The starting design is a 75-residue minibinder made of two helices joined by a loop. It lies along the helices of its target, an ESAT-6-like protein from Actinomycetes.

Target sequence: MATYHIVSEDIQESASWLQQNMQTLLDGMTQAKSKIDTLIQGGYNTPGAQQQFGPYFEEYKGSVDQTLHGMEGISQYLTQVSDAFSETDTQTAASLSR

Starting design: NRARRILRQARAKTVAIVRRLRRGQRSNRALADRLARDGGWPPVARQLQLAAGYIQQAIDTQERLIEVLDRMLAQ

Co-folded model of the target and the binder:
């Protein structure tokens, strides 16, 4: 009760972290794919590289899409809760937590 | 050589992402525990535990990439 502003800040920080790290994860995987594809096209052509990376990336795309969608939904929900506290309406915040 | 240097750089970036994800996962779980203890925030606490679950899936994916990179570097 006396810590509502601290809890609201922590909740917004969590929402912002989720959003930021969704982008970081996507960027990192896109860069890794681009670099490895370039190596394979340039002649780094071991059986391990071709056999391991191709199937990994196909499985990755499906899993990452589901993960990013889930994290985005949670981030949006946490932002709504944090916004309700910023309005200093305790009834509004209690309504969202239902 | 250049190919191995690029693979090591990709690996280092992936490890840094895993470390960041683990820190965030711990923070989300700690907040969920605080909100569950305070008694007024069960739906928010549940969402934070779900977020920790999705973070774990991301960690697992990144750790598999590290394994692939390690196999490529071993050749």
């Amino acid at each position: 009760m006396a810590t509502y502003h601290i809890v609201s800040e922590d909740i917004q920080e969590s929402a912002s972290w989720l959003q930021q790290n969704m982008q970081t994860l996507l960027d990192g995987m896109t860069q890794a794919k681009s670099k490895i594809d370039t190596l394979i096209q340039g002649g780094y052509n071991t059986p391990g590289a071709q056999q391991q990376f191709g199937p990994y990336f196909e499985e990755y795309k499906g899993s990452v899409d589901q993960t990013l969608h889930g994290m985005e939904g949670i981030s949006q929900y946490l932002t709504q809760v944090s916004d309700a506290f910023s309005e200093t309406d305790t009834q509004t915040a209690a309504s969202l937590s239902r | 050589n250049r190919a191995r240097r690029i693979l090591r750089q990709a690996r280092a970036k992936t490890v840094a992402i895993v470390r960041r994800l683990r820190r965030g996962q711990r923070s989300n779980r700690a907040l969920a525990d605080r909100l569950a203890r305070d008694g007024g925030w069960p739906p928010v606490a549940r969402q934070l535990q779900l977020a920790a679950g999705y973070i774990q899936q991301a960690i697992d994916t990144q750790e598999r990439l590290i394994e692939v990179l390690d196999r490529m570097l071993a050749q």

The binder's first helix runs from target Tyr44 and Leu39, past Lys35 and Trp17, to Asp10. Its second helix returns along a largely hydrophobic strip that includes target Tyr77, Ile74, Tyr60 and Tyr56. All structures and outcomes here are computed rather than measured, so real binding may differ. Each variant is compared with its parent, the best design up to that point.

Is the A51F variant predicted to be a poorer binder than the parent? Yes, a far poorer one. Binder Ala51 sits on the second helix, with its methyl group against target Leu18 and Ile74. With phenylalanine there, the binder cannot be placed reliably, so there are no new contacts to inspect. The likely problem is that a ring needs more room than this spot offers. Alanine stays.

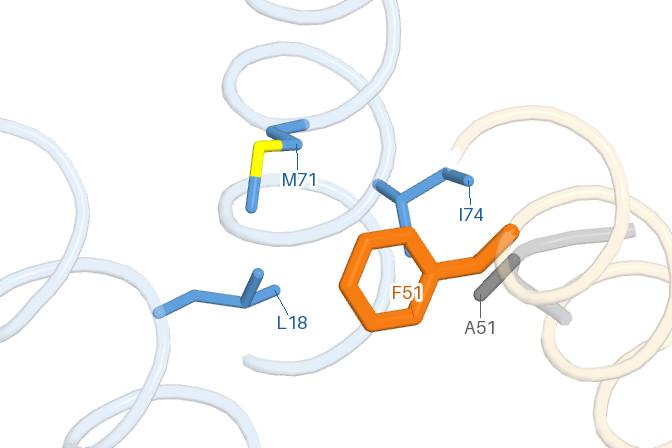
A51F near target Leu18, Met71 and Ile74, with the old side chain in gray, the new one in orange and the target's residues in blue. Dashes in these pictures mark polar contacts in a single prediction; some don't hold up in repeat predictions, and the text doesn't count them.

If we introduce Y54T, should we expect the binder to improve? No, expect a decline. Tyr54, on the binder's second helix, lies across target Thr67, Gly70, Met71 and Ile74. A glycine leaves a shallow hollow on a helix, well suited to a flat ring, and threonine is probably too short to cover it. The variant has no dependable modelled placement and is dropped.

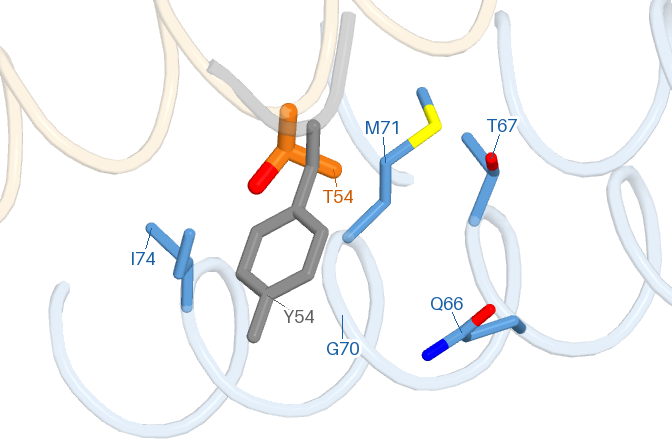
Y54T beside target Thr67, Gly70, Met71 and Ile74.

Does R20W hurt binding? No, predicted binding is essentially unchanged. Arg20, on the binder's first helix, rests against target Asn21, while tryptophan also reaches Gln20 and Thr24. These neighbors are all polar, which may be why covering them with a large ring earns nothing. The parent keeps arginine.

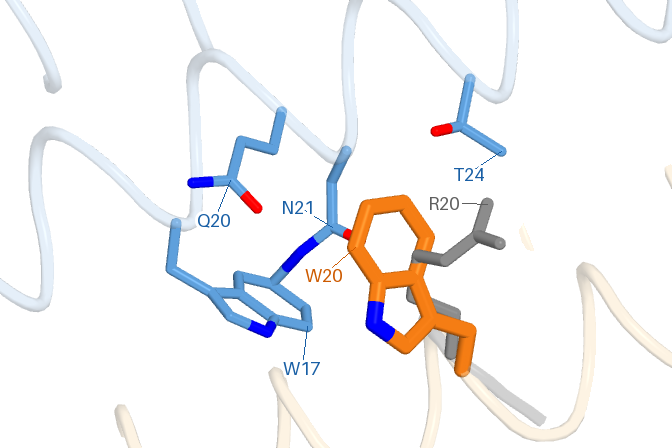
R20W with target Trp17, Gln20, Asn21 and Thr24.

True or false: relative to the parent, K13E would favor binding. True, the prediction improves. Lys13, on the binder's first helix, hydrogen-bonds to target Gln31 but sits near another positive charge, target Lys35. Glutamate gives up the hydrogen bond and forms a salt bridge with that lysine. Turning repulsion into attraction is the likely benefit, though contacts also shift elsewhere, with binder Ala58 now meeting target Leu25. This variant becomes the parent.

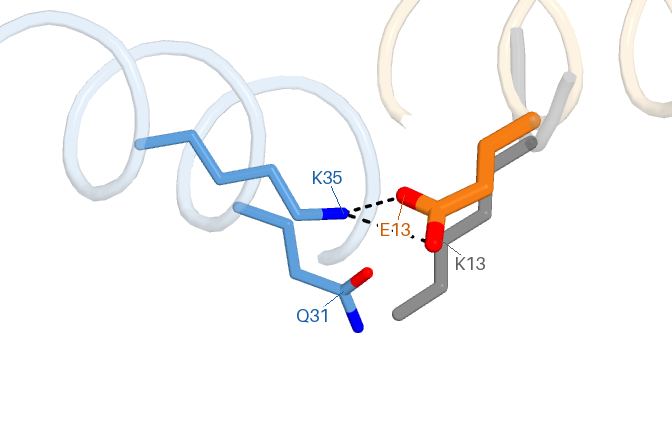
K13E next to target Gln31 and Lys35.

True or false: N28F would cost the design some of its binding. False; the computed gain is large. Asn28, late in the binder's first helix, hydrogen-bonds to target Ser14. Phenylalanine instead settles against target Ser14, Trp17 and Leu18. Burying this largely nonpolar patch is plausibly worth more than a hydrogen bond that water could also supply. N28F is carried forward with K13E.

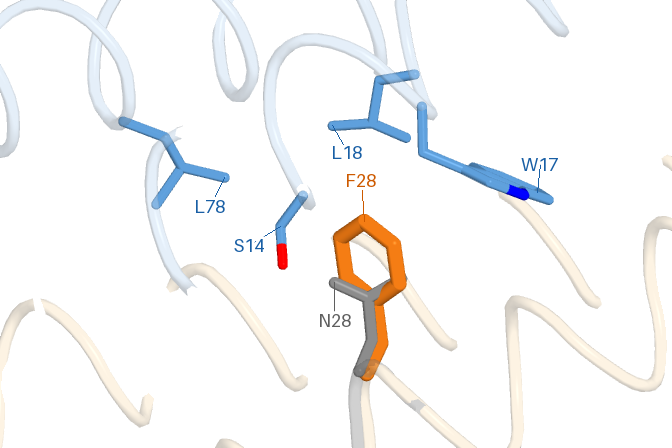
N28F among target Ser14, Trp17, Leu18 and Leu78.

Would R34Y+Q57E+L65V count as affinity maturation? No, it sharply erodes predicted affinity. On the binder's first helix, Arg34 has a salt bridge with target Asp10, whereas tyrosine only grazes target Thr3 and Val7. On the second, Glu57 turns a faint contact with target Thr67 into a hydrogen bond. Binder Leu65 leans on target Tyr56 and shares a backbone hydrogen bond with it, while valine meets target Met29 and Tyr60 instead. Losing the Asp10 or Tyr56 interactions could explain the drop, but the changes cannot be judged separately. None is kept.

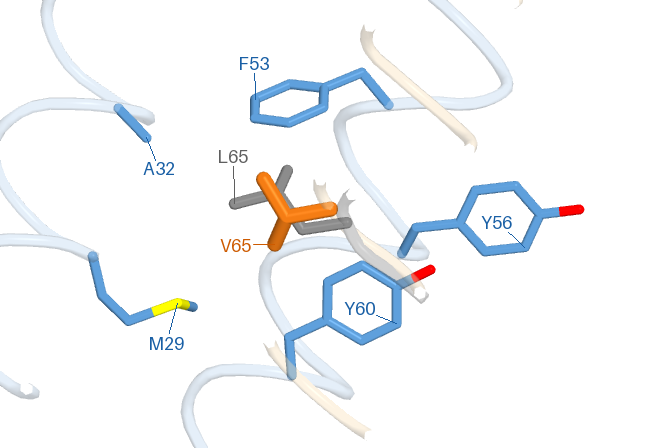
L65V with target Met29, Phe53, Tyr56 and Tyr60.

Is the L7F+A10L+L48R variant a poorer binder than the parent? No, it is predicted to be a better one. Early in the binder's first helix, Phe7 keeps leucine's contact with target Leu39 but loses Tyr44. Binder Leu10 reaches target Ala32 and Lys35, where alanine only brushes the lysine. On the second helix, Arg48 lies against target Ser14, whereas Leu48 meets target Leu78.

Nearby packing also grows, with binder Gln9, Glu13 and Ile17 meeting target Lys35, Gln31 and Asp27, respectively. A better-seated first helix is a reasonable explanation, but no single change can take the credit. All three join the parent.

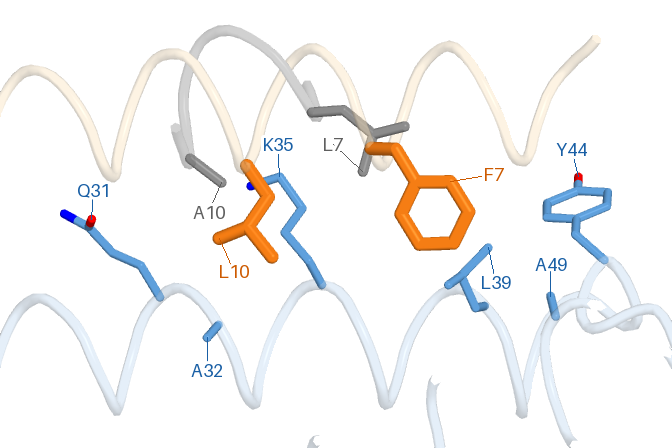
L7F+A10L near target Ala32, Lys35, Leu39 and Tyr44.

If we introduce W41K, should we expect an improvement? No, expect no meaningful change. Trp41, in the binder's loop, touches target Tyr4, Ile6 and Phe85. Lysine retains only Phe85, and binder Pro42 also loses target Tyr4. The contacts alone would suggest a decline, so this patch may contribute less than it appears to. Tryptophan remains.

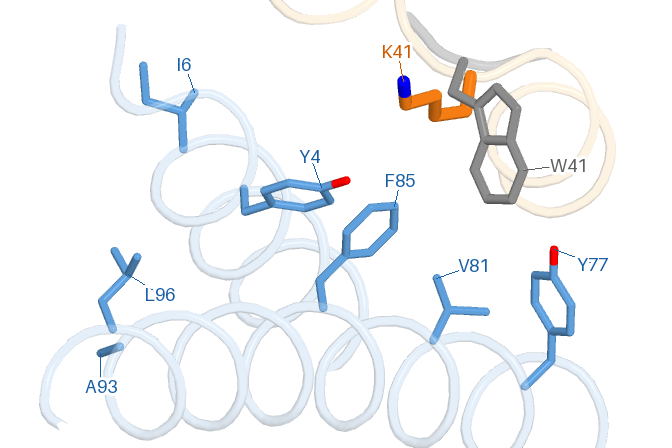
W41K near target Tyr4, Ile6 and Phe85.

Does R20N weaken binding? No, the modelled result is about the same. In the current parent, binder Arg20 touches target Thr24 and forms a salt bridge with Asp27. The shorter, neutral asparagine only skims target Asn21 and Thr24. Together with R20W, this suggests a tolerant position, perhaps because water competes for its polar partners. The change is not adopted.

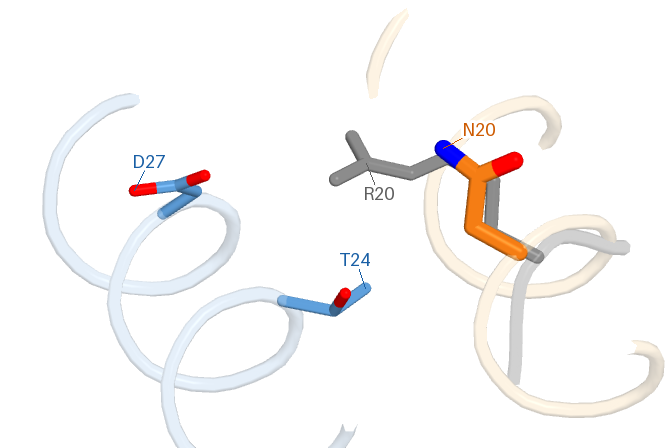
R20N beside target Thr24 and Asp27.

True or false: Y54S would favor binding over the parent. False; it is predicted to disfavor binding strongly. Of the target patch beneath binder Tyr54, serine reaches only Met71, leaving Thr67, Gly70 and Ile74. Some first-helix packing disappears as well. Serine and threonine both offer a hydroxyl group, yet neither replaces tyrosine, which points to the broad ring as the useful part. Tyr54 stays.

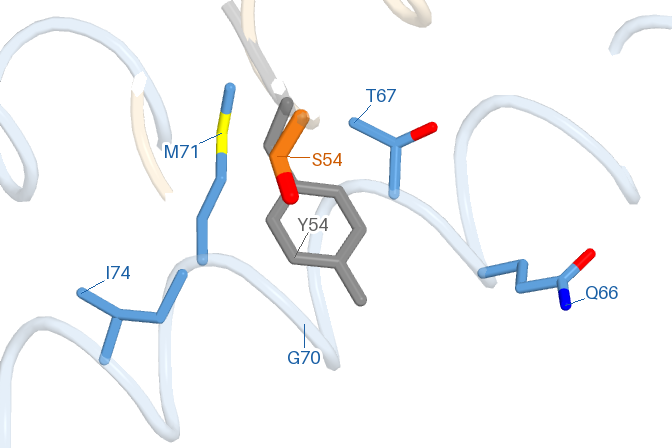
Y54S with target Thr67, Gly70, Met71 and Ile74.

True or false: R64E would cost the design some binding. False; predicted binding is retained. Arg64, on the binder's second helix, rests on target Tyr56, and glutamate does the same. The contact probably relies on the hydrocarbon stem that both side chains share, leaving the charge unimportant. With no gain, the parent stands.

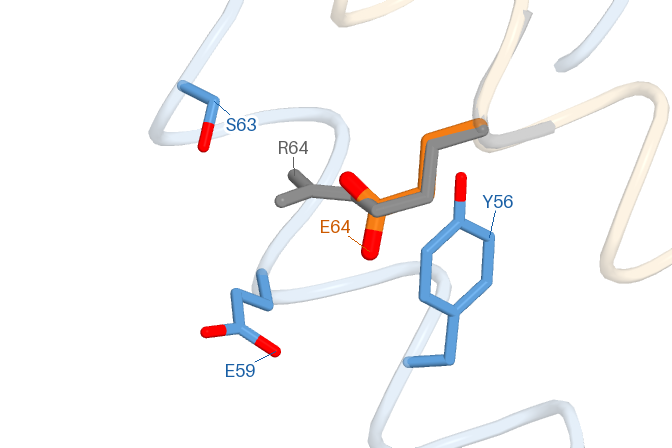
R64E near target Tyr56, Glu59 and Ser63.

Would L65M be an affinity-maturing change? No, computed affinity stays flat. Like binder Leu65, methionine nestles among target Phe53, Tyr56 and Tyr60 and keeps the backbone hydrogen bond to Tyr56. This aromatic cluster seems equally suited to either of these similarly sized nonpolar side chains. Leucine is kept.

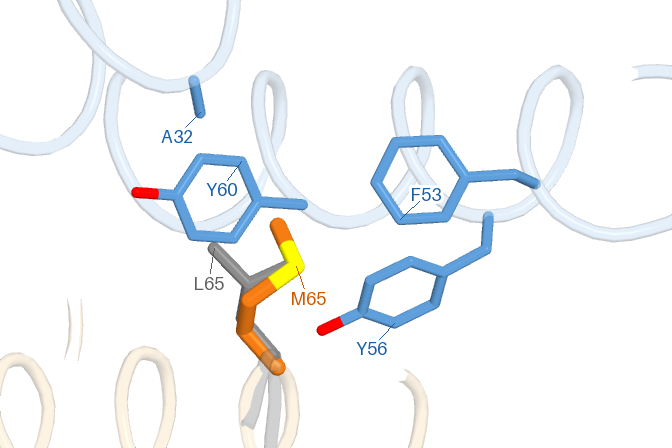
L65M among target Phe53, Tyr56 and Tyr60.

Is the S27G variant a poorer binder than the parent? No, it is modelled as an equivalent one. Ser27, on the binder's first helix, touches target Trp17, and glycine nearly loses that contact. So small a side chain presumably buries little of the ring to begin with. The parent is unchanged.

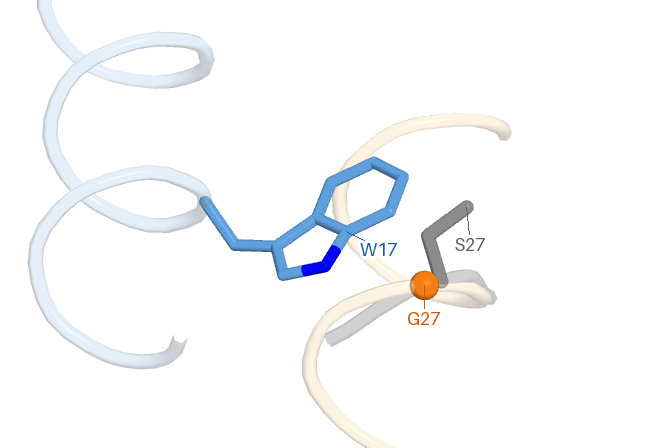
S27G next to target Trp17.

If we introduce Q47W, should we expect a better binder? No, expect a steep decline. Gln47, early in the binder's second helix, lies against target Tyr77, and so does tryptophan. The losses are nearby: binder Trp41 and Pro42 leave target Tyr4, and binder Val44 leaves target Ile11. The bulky ring may wedge this end of the interface apart. However, W41K loses the same Tyr4 contacts harmlessly, so those alone do not explain the result. Glutamine stays.

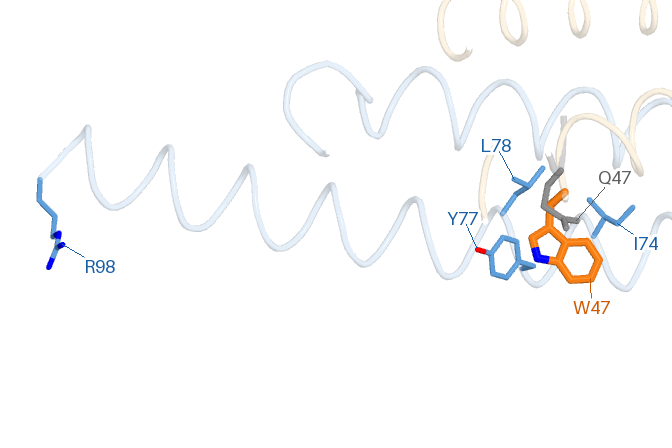
Q47W with target Ile74, Tyr77 and Leu78.

Does A58N hurt binding? Yes, predicted binding suffers badly. Ala58, midway along the binder's second helix, sits against target Leu25. Asparagine keeps that contact and adds hydrogen bonds to target Asn21 and Thr67, but neighboring binder Gln57 loses its own to target Gln66 and Thr67. Fitting a larger, polar group into a tight space probably costs more than the new bonds return. The variant is set aside.

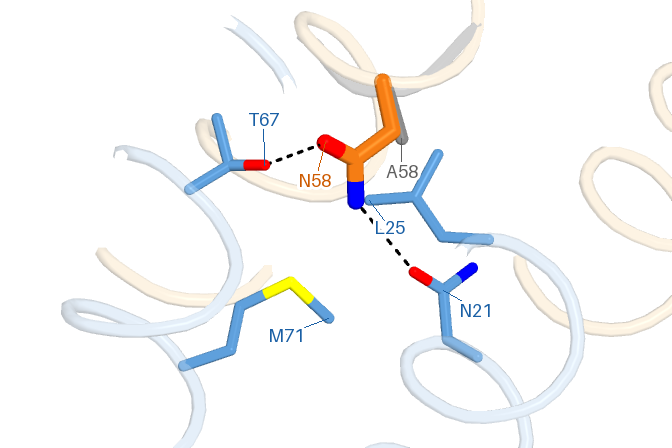
A58N among target Asn21, Leu25, Thr67 and Met71.

True or false: relative to the parent, L31G would favor binding. False; binding is expected to weaken. Leu31, on the binder's first helix, covers target Glu13 and Ser14, while glycine makes no lasting contact. Lost packing and glycine's tendency to loosen helices could both contribute, and contacts gained elsewhere do not make up the difference. Leucine remains.

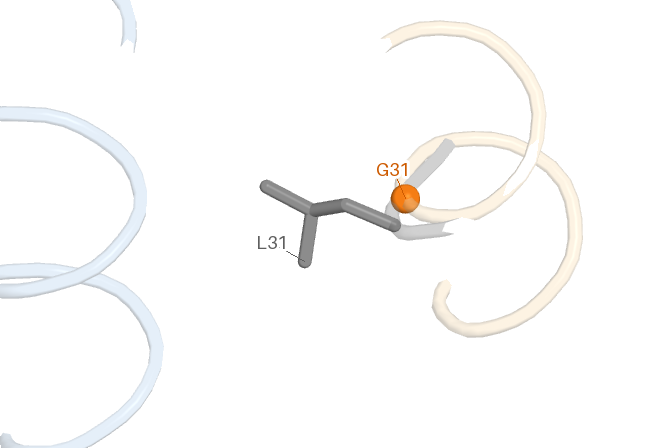
L31G, with the old binder laid onto the new pose and no target residue close enough to draw.

True or false: W41M+V68I+M72L would cost the design some binding. True, and the predicted loss is large. In the binder's loop, Met41 touches target Val7 in place of Tyr4, Ile6 and Phe85. Late in the second helix, Ile68 adds target Gln52 to valine's contacts with Phe53 and Tyr56. Binder Leu72 keeps only target Phe53, where the longer methionine also reaches Ala49 and Gln52. Packing along the first helix shifts too. The tolerance of W41K casts some suspicion on the two helix changes, but this variant cannot settle the blame. None of the three is carried forward.

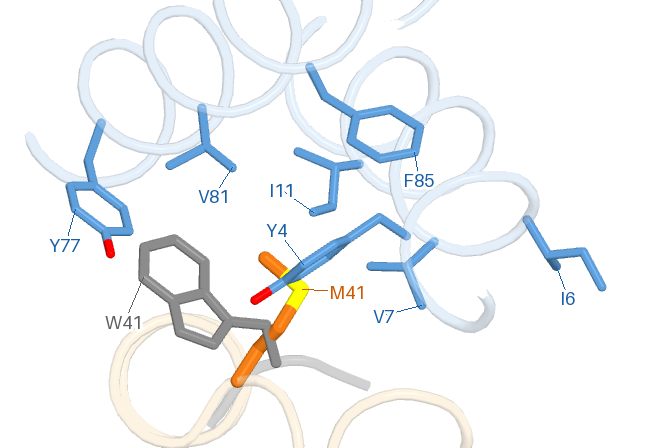
W41M near target Tyr4, Ile6, Val7 and Phe85.

The best design overall carries L7F+A10L+K13E+N28F+L48R. It is predicted to bind far better than the starting design, and its interface is modelled with confidence.

Final design: NRARRIFRQLRAETVAIVRRLRRGQRSFRALADRLARDGGWPPVARQRQLAAGYIQQAIDTQERLIEVLDRMLAQ

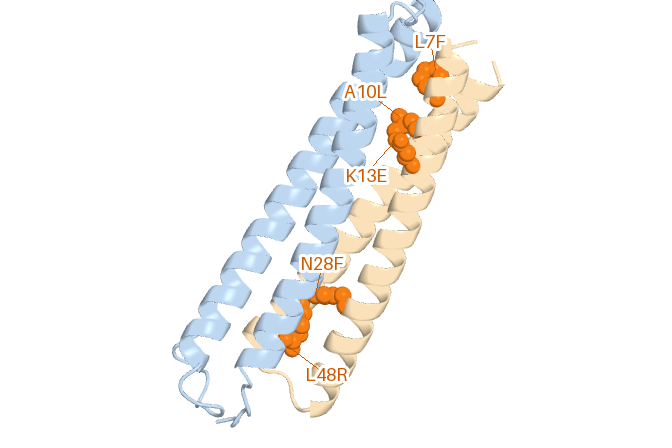
The whole final complex, with the target in pale blue, the binder in pale orange and the side chains that differ from the start as orange spheres.

On the binder's first helix, the predictions favor a negative charge at position 13, facing target Lys35, and an aromatic ring at 28, near target Ser14. Position 31 does better with leucine's packing than with glycine. Binder Phe7, Leu10 and Arg48 are favored as a set, with their separate contributions unknown.

On the second helix, the predictions favor a broad ring at binder position 54, over target Gly70, flanked by small alanines at 51 and 58. Either leucine or methionine at 65 suits the target's aromatic cluster. Binder positions 20, 27, 41 and 64 tolerate the single changes tried, without gaining from them. The changes to avoid are added bulk at 47 or 51, a larger polar group at 58, and a small side chain at 54.